# A minibinder against a flowering-plant glutaredoxin

The binder covers a patch of loops and helices on a glutaredoxin from Magnoliopsida, where a cysteine, a proline and a phenylalanine lie among polar and charged residues.

Target sequence: MAMNKAKELVSTNPVVVFSKTSCPFCVKVKQLLNQLGAKYTTVELDTEKDGGEIQSALHEWTGQRTVPNVFIGGNHIGGCDKTTGMHQEGKLVPLLADAGAVASASASA

Starting binder, 76 residues: GPSSYYPYRLVVHDKDNPNNYVEMPFKTRRAVIRQIEGILDHIKNGEYGPHYLYYKGKRIRFNTEEEALEVLKELQ

Structure prediction before any mutation:
């Protein structure tokens, strides 16, 4: 059930951040997404009844045990280091726009 | 070191990339205690790199549950 729940969340939301409320790096990723104006869904595994099962399913599915565990447009991005790295390379905003999480840059300026 | 307005500062490094870190200032000892207690499970599971607590001109490194508990005892 936890695997299906994780996959459904990822497939039905433009951005999913699997997170814990106490996690400093989760805060850092959320701050970046907020700065970019991104719509995202947060799943706080430390407050979810089945959070441990979800975290184990994510590990089995993606190979990543840790939070933050970020998905954009149904694709596994990774943790804080990979997400911020993608932004530094200029790749994060286009990915968010393709997923419908931010407004596309207007070509009609 | 920490300012008189924020006498405590906690720095947490990424496990795999030490140049990726978060700095958290705190006004009170109690707030620092709550933050460290909130991440004890992550520390126990080895999910973070080294932690540094700055207060009273000290720089205290901790990375294991035992070390974190010693820091919590000192903050009491």
């Amino acid at each position: 059930m936890a695997m299906n729940k994780a996959k459904e969340l990822v497939s039905t939301n433009p951005v999913v951040v699997f997170s814990k409320t106490s996690c400093p790096f989760c805060v850092k990723v959320k701050q970046l997404l907020n700065q970019l104006g991104a719509k995202y869904t947060t799943v706080e595994l430390d407050t979810e009844k089945d959070g441990g099962e979800i975290q184990s399913a994510l590990h089995e599915w993606t190979g990543q045990r840790t939070v933050p565990n970020v998905f954009i447009g149904g694709n596994h991005i990774g943790g804080c280091d990979k997400t911020t790295g993608m932004h530094q390379e200029g790749k994060l905003v286009p990915l968010l726009a393709d997923a419908g999480a931010v407004a596309s840059a207007s070509a009609s300026a | 070191g920490p300012s008189s307005y924020y006498p405590y500062r906690l720095v947490v490094h990424d496990k795999d990339n030490p140049n990726n870190y978060v700095e958290m200032p705190f006004k009170t000892r109690r707030a620092v205690i709550r933050q460290i207690e909130g991440i004890l499970d992550h520390i126990k599971n080895g999910e973070y790199g080294p932690h540094y607590l700055y207060y009273k001109g000290k720089r205290i490194r901790f990375n294991t549950e035992e070390e974190a508990l010693e820091v919590l005892k000192e903050l009491q």

The target's loops contribute Lys20, Ser22, Cys23, Arg65, Thr66 and Val67 to the patch, and its helices contribute Pro24, Phe25, Lys28, Cys80, Asp81 and Thr84. All structures and binding effects here are computed, not measured.

## The binder's strands and first helix

Q: Would P50V hurt how the starting binder sticks to the target?

A: No, it is predicted to help. The starting design has no reliable placement on the target, and this variant has one. Val50, in the binder's third strand, makes no lasting target contact, so the benefit may come from valine suiting a strand better than proline. P50V is kept.

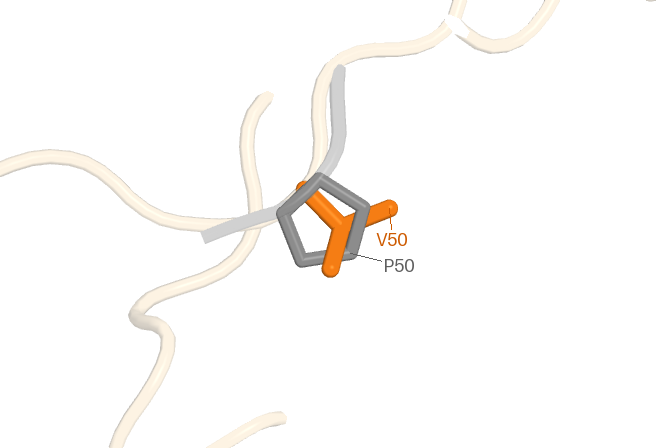
P50V, with the old binder laid onto the new pose; close-ups show old side chains in gray, new ones in orange and any target residues in blue. Throughout, dashed lines are the polar contacts of just the one model drawn; the description keeps to bonds found in a majority of the models.

Q: Does Q35K give the target a stronger partner than the best design so far?

A: No, a weaker one is predicted. Gln35, in the binder's first helix, hydrogen-bonds to the backbone of target Ser22. With lysine the placement becomes uncertain, perhaps because the design relies on that bond at this stage. The mutation is dropped.

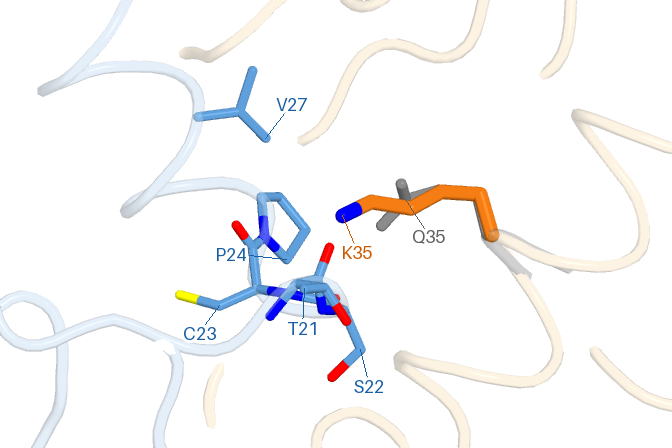
Q35K laid onto the earlier pose, near target Ser22, Cys23 and Pro24.

Q: What is the verdict on Y8F+H42F: tighter, looser or the same binding?

A: Tighter, by prediction. In the binder's first helix, His42 hydrogen-bonds to target Ser22, whereas Phe42 rests against Lys20, Ser22 and Cys23. Binder position 8, in the first strand, has no lasting target contact either way. A nonpolar ring may suit this target loop, though the step does not separate the mutations. Both are kept.

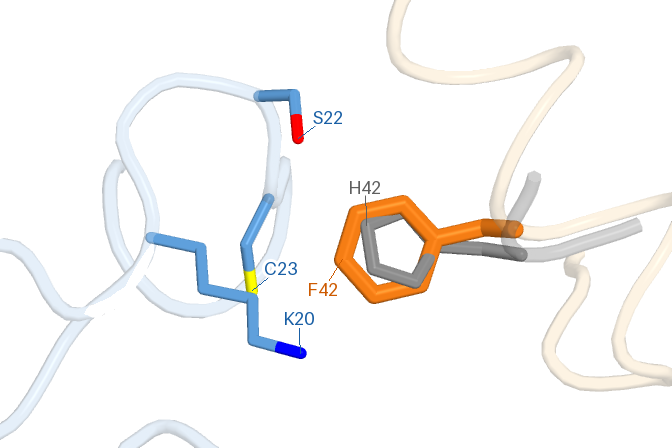
H42F beside target Lys20, Ser22 and Cys23.

Q: How does E23Y compare in affinity with the best design so far?

A: Its predicted affinity falls short. Both residues at this position in the binder's second strand make a backbone hydrogen bond to target Gln31, so the contacts do not explain the loss. Glu23 stays.

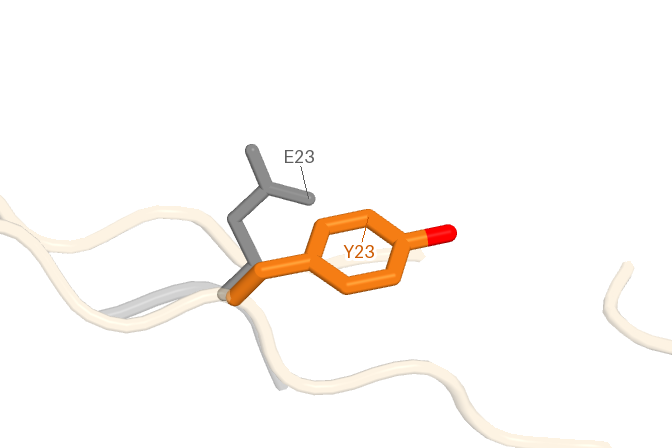
E23Y on the binder.

Q: Would Q35K+G38E hurt binding?

A: No, the pair is expected to help. Binder Lys35 gives up the hydrogen bond to target Ser22 and only grazes that residue, as position 38 does before and after. Elsewhere, binder Asn17 takes over from Asn20 in hydrogen-bonding to target Asp81, and binder Val22 meets target Phe25. Binder Val12 leaves target Pro24, and binder Glu23 loses its bond to Gln31.

Lys35 and Glu38 lie a helical turn apart and might pair up, which could explain why lysine is now tolerated, but the design has also acquired Y8F+H42F since Q35K was tried alone. Both mutations are kept.

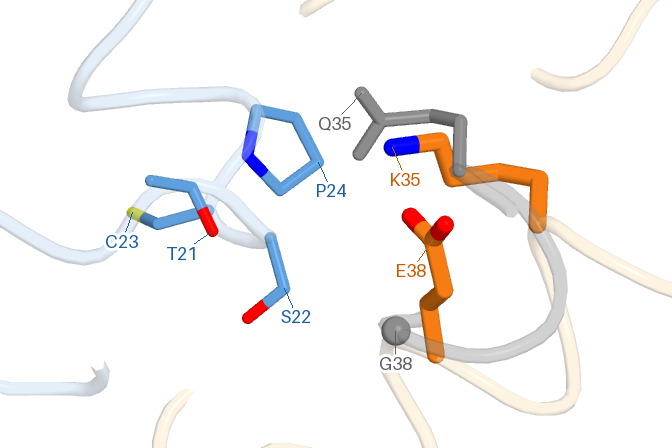
Q35K+G38E near target Thr21, Ser22, Cys23 and Pro24.

## The contact face and its surroundings

Q: Does N63K give the target a stronger partner?

A: Yes, a stronger one is predicted. Neither residue at this binder loop position holds a target contact. The only new contact brings binder Lys15 near the similarly charged target Arg65, which does not explain a gain. N63K is kept.

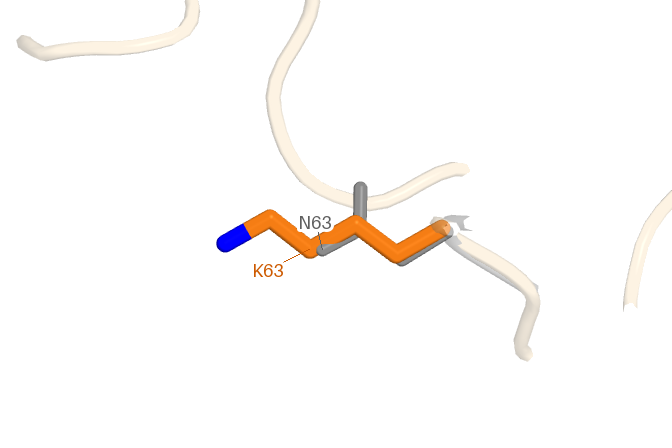
N63K on the binder.

Q: Is binding tighter, looser or the same with V12R+Y21F+K35A+Y48E?

A: Far looser, as modelled. Beforehand, binder Val12 touches target Phe25, Tyr21 bonds through its backbone to target Lys28, Lys35 grazes target Ser22, and Tyr48 covers target Pro24 and Phe25. Afterwards, no dependable placement emerges. Putting charges at 12 and 48, against nonpolar rings, is a plausible cause, though no mutation is isolated. All are dropped.

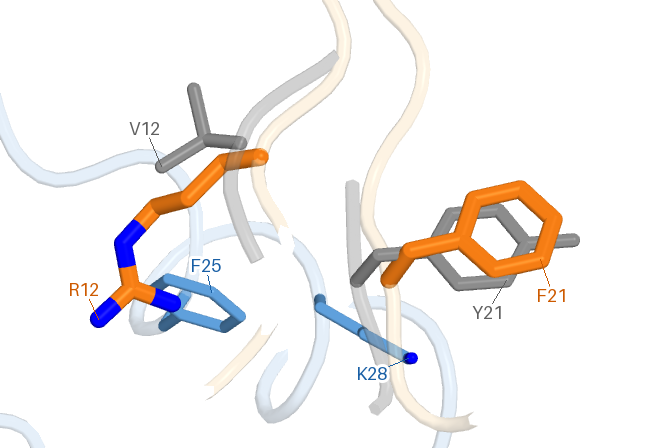
V12R+Y21F laid onto the earlier pose, with target Phe25 and Lys28.

Q: How does Y55R compare in affinity with the best design so far?

A: The predictions match closely. Position 55, in the binder's third strand, has no lasting target contact with either side chain. Binder Lys15 moves away from target Arg65, and binder Asn20 loses touch with target Asp81, to little net effect. Y55R is not kept at this step.

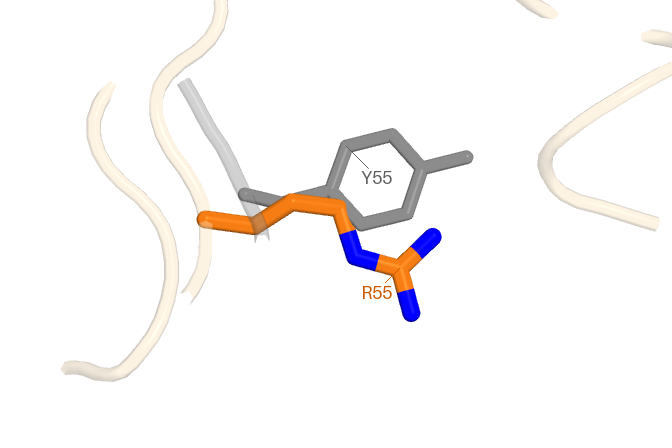
Y55R on the binder.

Q: Would Y21L+Y48I hurt how the binder sticks?

A: Yes, it is predicted to hurt badly. Binder Leu21 retains the backbone bond to target Lys28, but loop residue Ile48 reaches only target Phe25, where tyrosine also covers Pro24. Binder Lys15 and Asn20 again part from target Arg65 and Asp81. Either lost ring could matter, and both tyrosines stay.

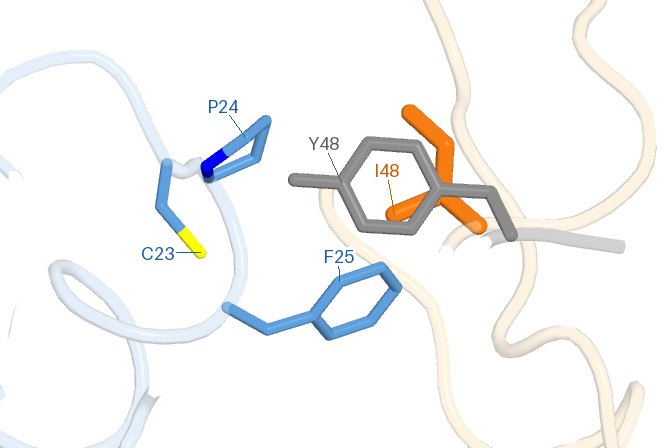
Y48I beside target Cys23, Pro24 and Phe25.

Q: Does R29K+H51I+Y55R+E65Y give the target a stronger partner?

A: Yes, according to the prediction. These binder positions lie in the first helix (29), third strand (51 and 55) and second helix (65), and none holds a target contact before or after. Binder Lys15 leaves target Arg65, but that also happens with Y55R alone, without benefit. An effect on the binder's own fold is possible. All four are kept.

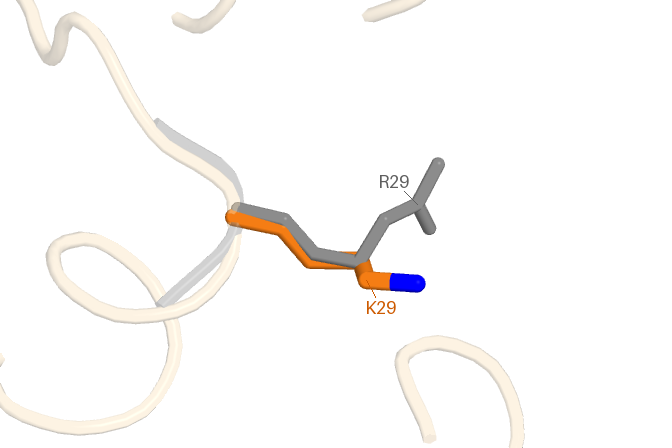
R29K on the binder.

## Around target Ser22, Pro24, Phe25 and Lys28

Q: What is the verdict on F42Y: tighter, looser or the same?

A: Much looser, by prediction. Binder Tyr42 keeps phenylalanine's contacts with target Lys20, Ser22 and Cys23 and adds a hydrogen bond to Ser22. Histidine also bonds to Ser22 here, so one inference is that this bond does not repay the cost of stripping water from a polar group. Phe42 stays.

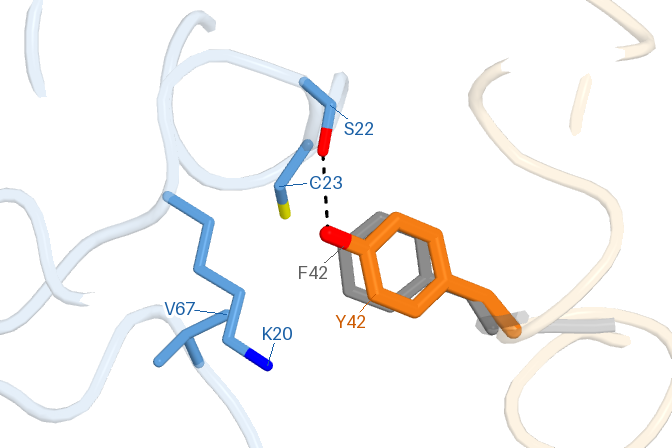
F42Y with target Lys20, Ser22, Cys23 and Val67.

Q: How does M24Y compare in affinity with the best design so far?

A: Its computed affinity falls far short. Met24, in the binder's second strand, lies against target Pro24, and with tyrosine the binder has no reliable placement. A rigid, bulky ring may not fit where flexible methionine does. Met24 stays.

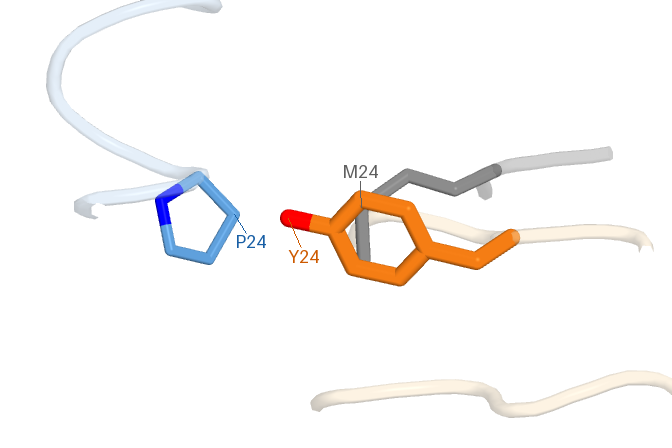
M24Y beside target Pro24.

Q: Would V12E hurt binding?

A: Yes, a large loss is predicted. Val12, in the binder's first strand, touches target Phe25, and glutamate leaves the placement uncertain. As with the earlier variant containing V12R, a charge seems poorly suited to this aromatic surface. Val12 stays.

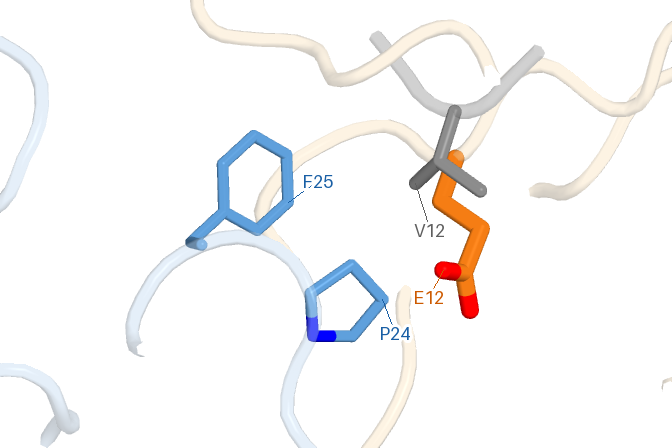
V12E with target Pro24 and Phe25.

Q: Does Y21P give the target a stronger partner?

A: No, a far weaker one is expected. The backbone bond from binder position 21 to target Lys28 survives, so the contacts offer no explanation. Proline may distort the second strand, or the tyrosine side chain may support the fold. Tyr21 stays.

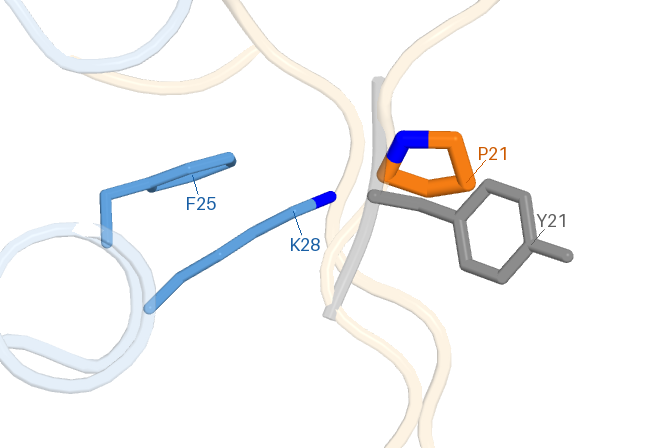
Y21P with target Phe25 and Lys28.

Q: Is binding tighter, looser or the same with M24I+F42Y?

A: Far looser, as computed. Binder Ile24 still touches target Pro24. Binder Tyr42 bonds to target Ser22 but loses Cys23, and binder Glu47 parts from target Thr66. F42Y alone already does great harm, so the effect of M24I is unclear. Both are dropped.

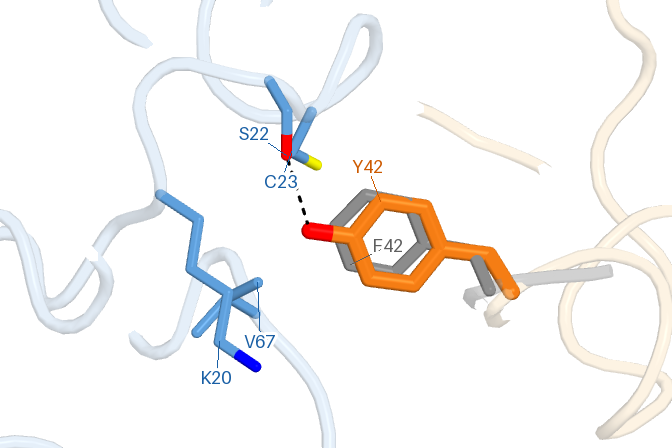
F42Y with target Lys20, Ser22, Cys23 and Val67.

## The target loop at Arg65 and Thr66

Q: How does E47D compare in affinity with the best design so far?

A: It is predicted to outperform that design. Binder loop residue Glu47 rests against target Thr66, whereas Asp47 forms a salt bridge with target Arg65. The charge is unchanged, so the shorter side chain probably positions it better. E47D is kept.

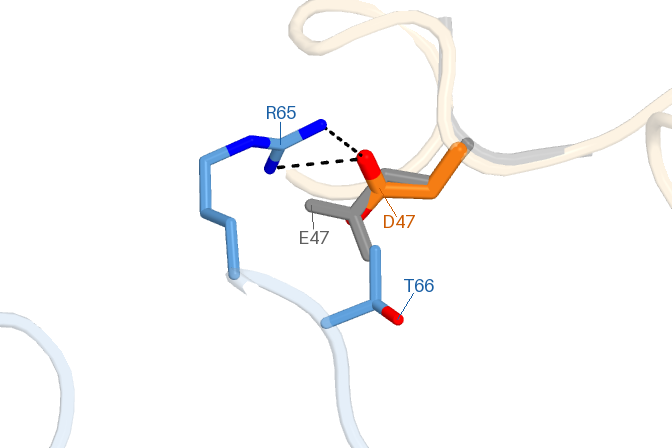
E47D with target Arg65 and Thr66.

## The whole interface

The best design overall carries Y8F+R29K+Q35K+G38E+H42F+E47D+P50V+H51I+Y55R+N63K+E65Y. It is predicted to bind far better than the start, and its interface is modelled with confidence.

Final sequence: GPSSYYPFRLVVHDKDNPNNYVEMPFKTKRAVIRKIEEILDFIKNGDYGVIYLYRKGKRIRFKTYEEALEVLKELQ

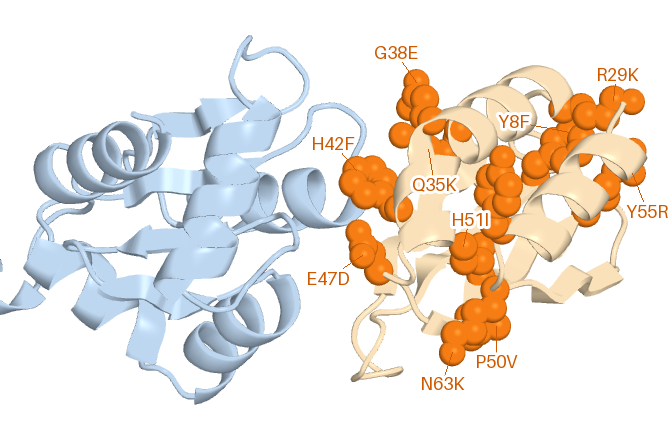
The final complex, with the target pale blue, the binder pale orange and side chains that differ from the start as orange spheres.

The predictions favor a largely nonpolar cover for target Pro24 and Phe25, supplied by binder Val12, Val22, Met24, Ile39 and Tyr48, with Phe42 against target Lys20, Ser22 and Cys23. Polar contacts surround this core: binder Asp47 pairs with target Arg65, Asn17 bonds to target Asp81, and Asn20 and the backbone of Tyr21 bond to target Lys28. Away from the interface, binder Val50 and Lys63 are also favored.

On the binder, the predictions argue against a charge at 12, tyrosine at 24 and proline at 21. They also disfavor tyrosine at 42, despite its added hydrogen bond. Replacing Tyr48 looks risky too, although that evidence comes only from combined mutations.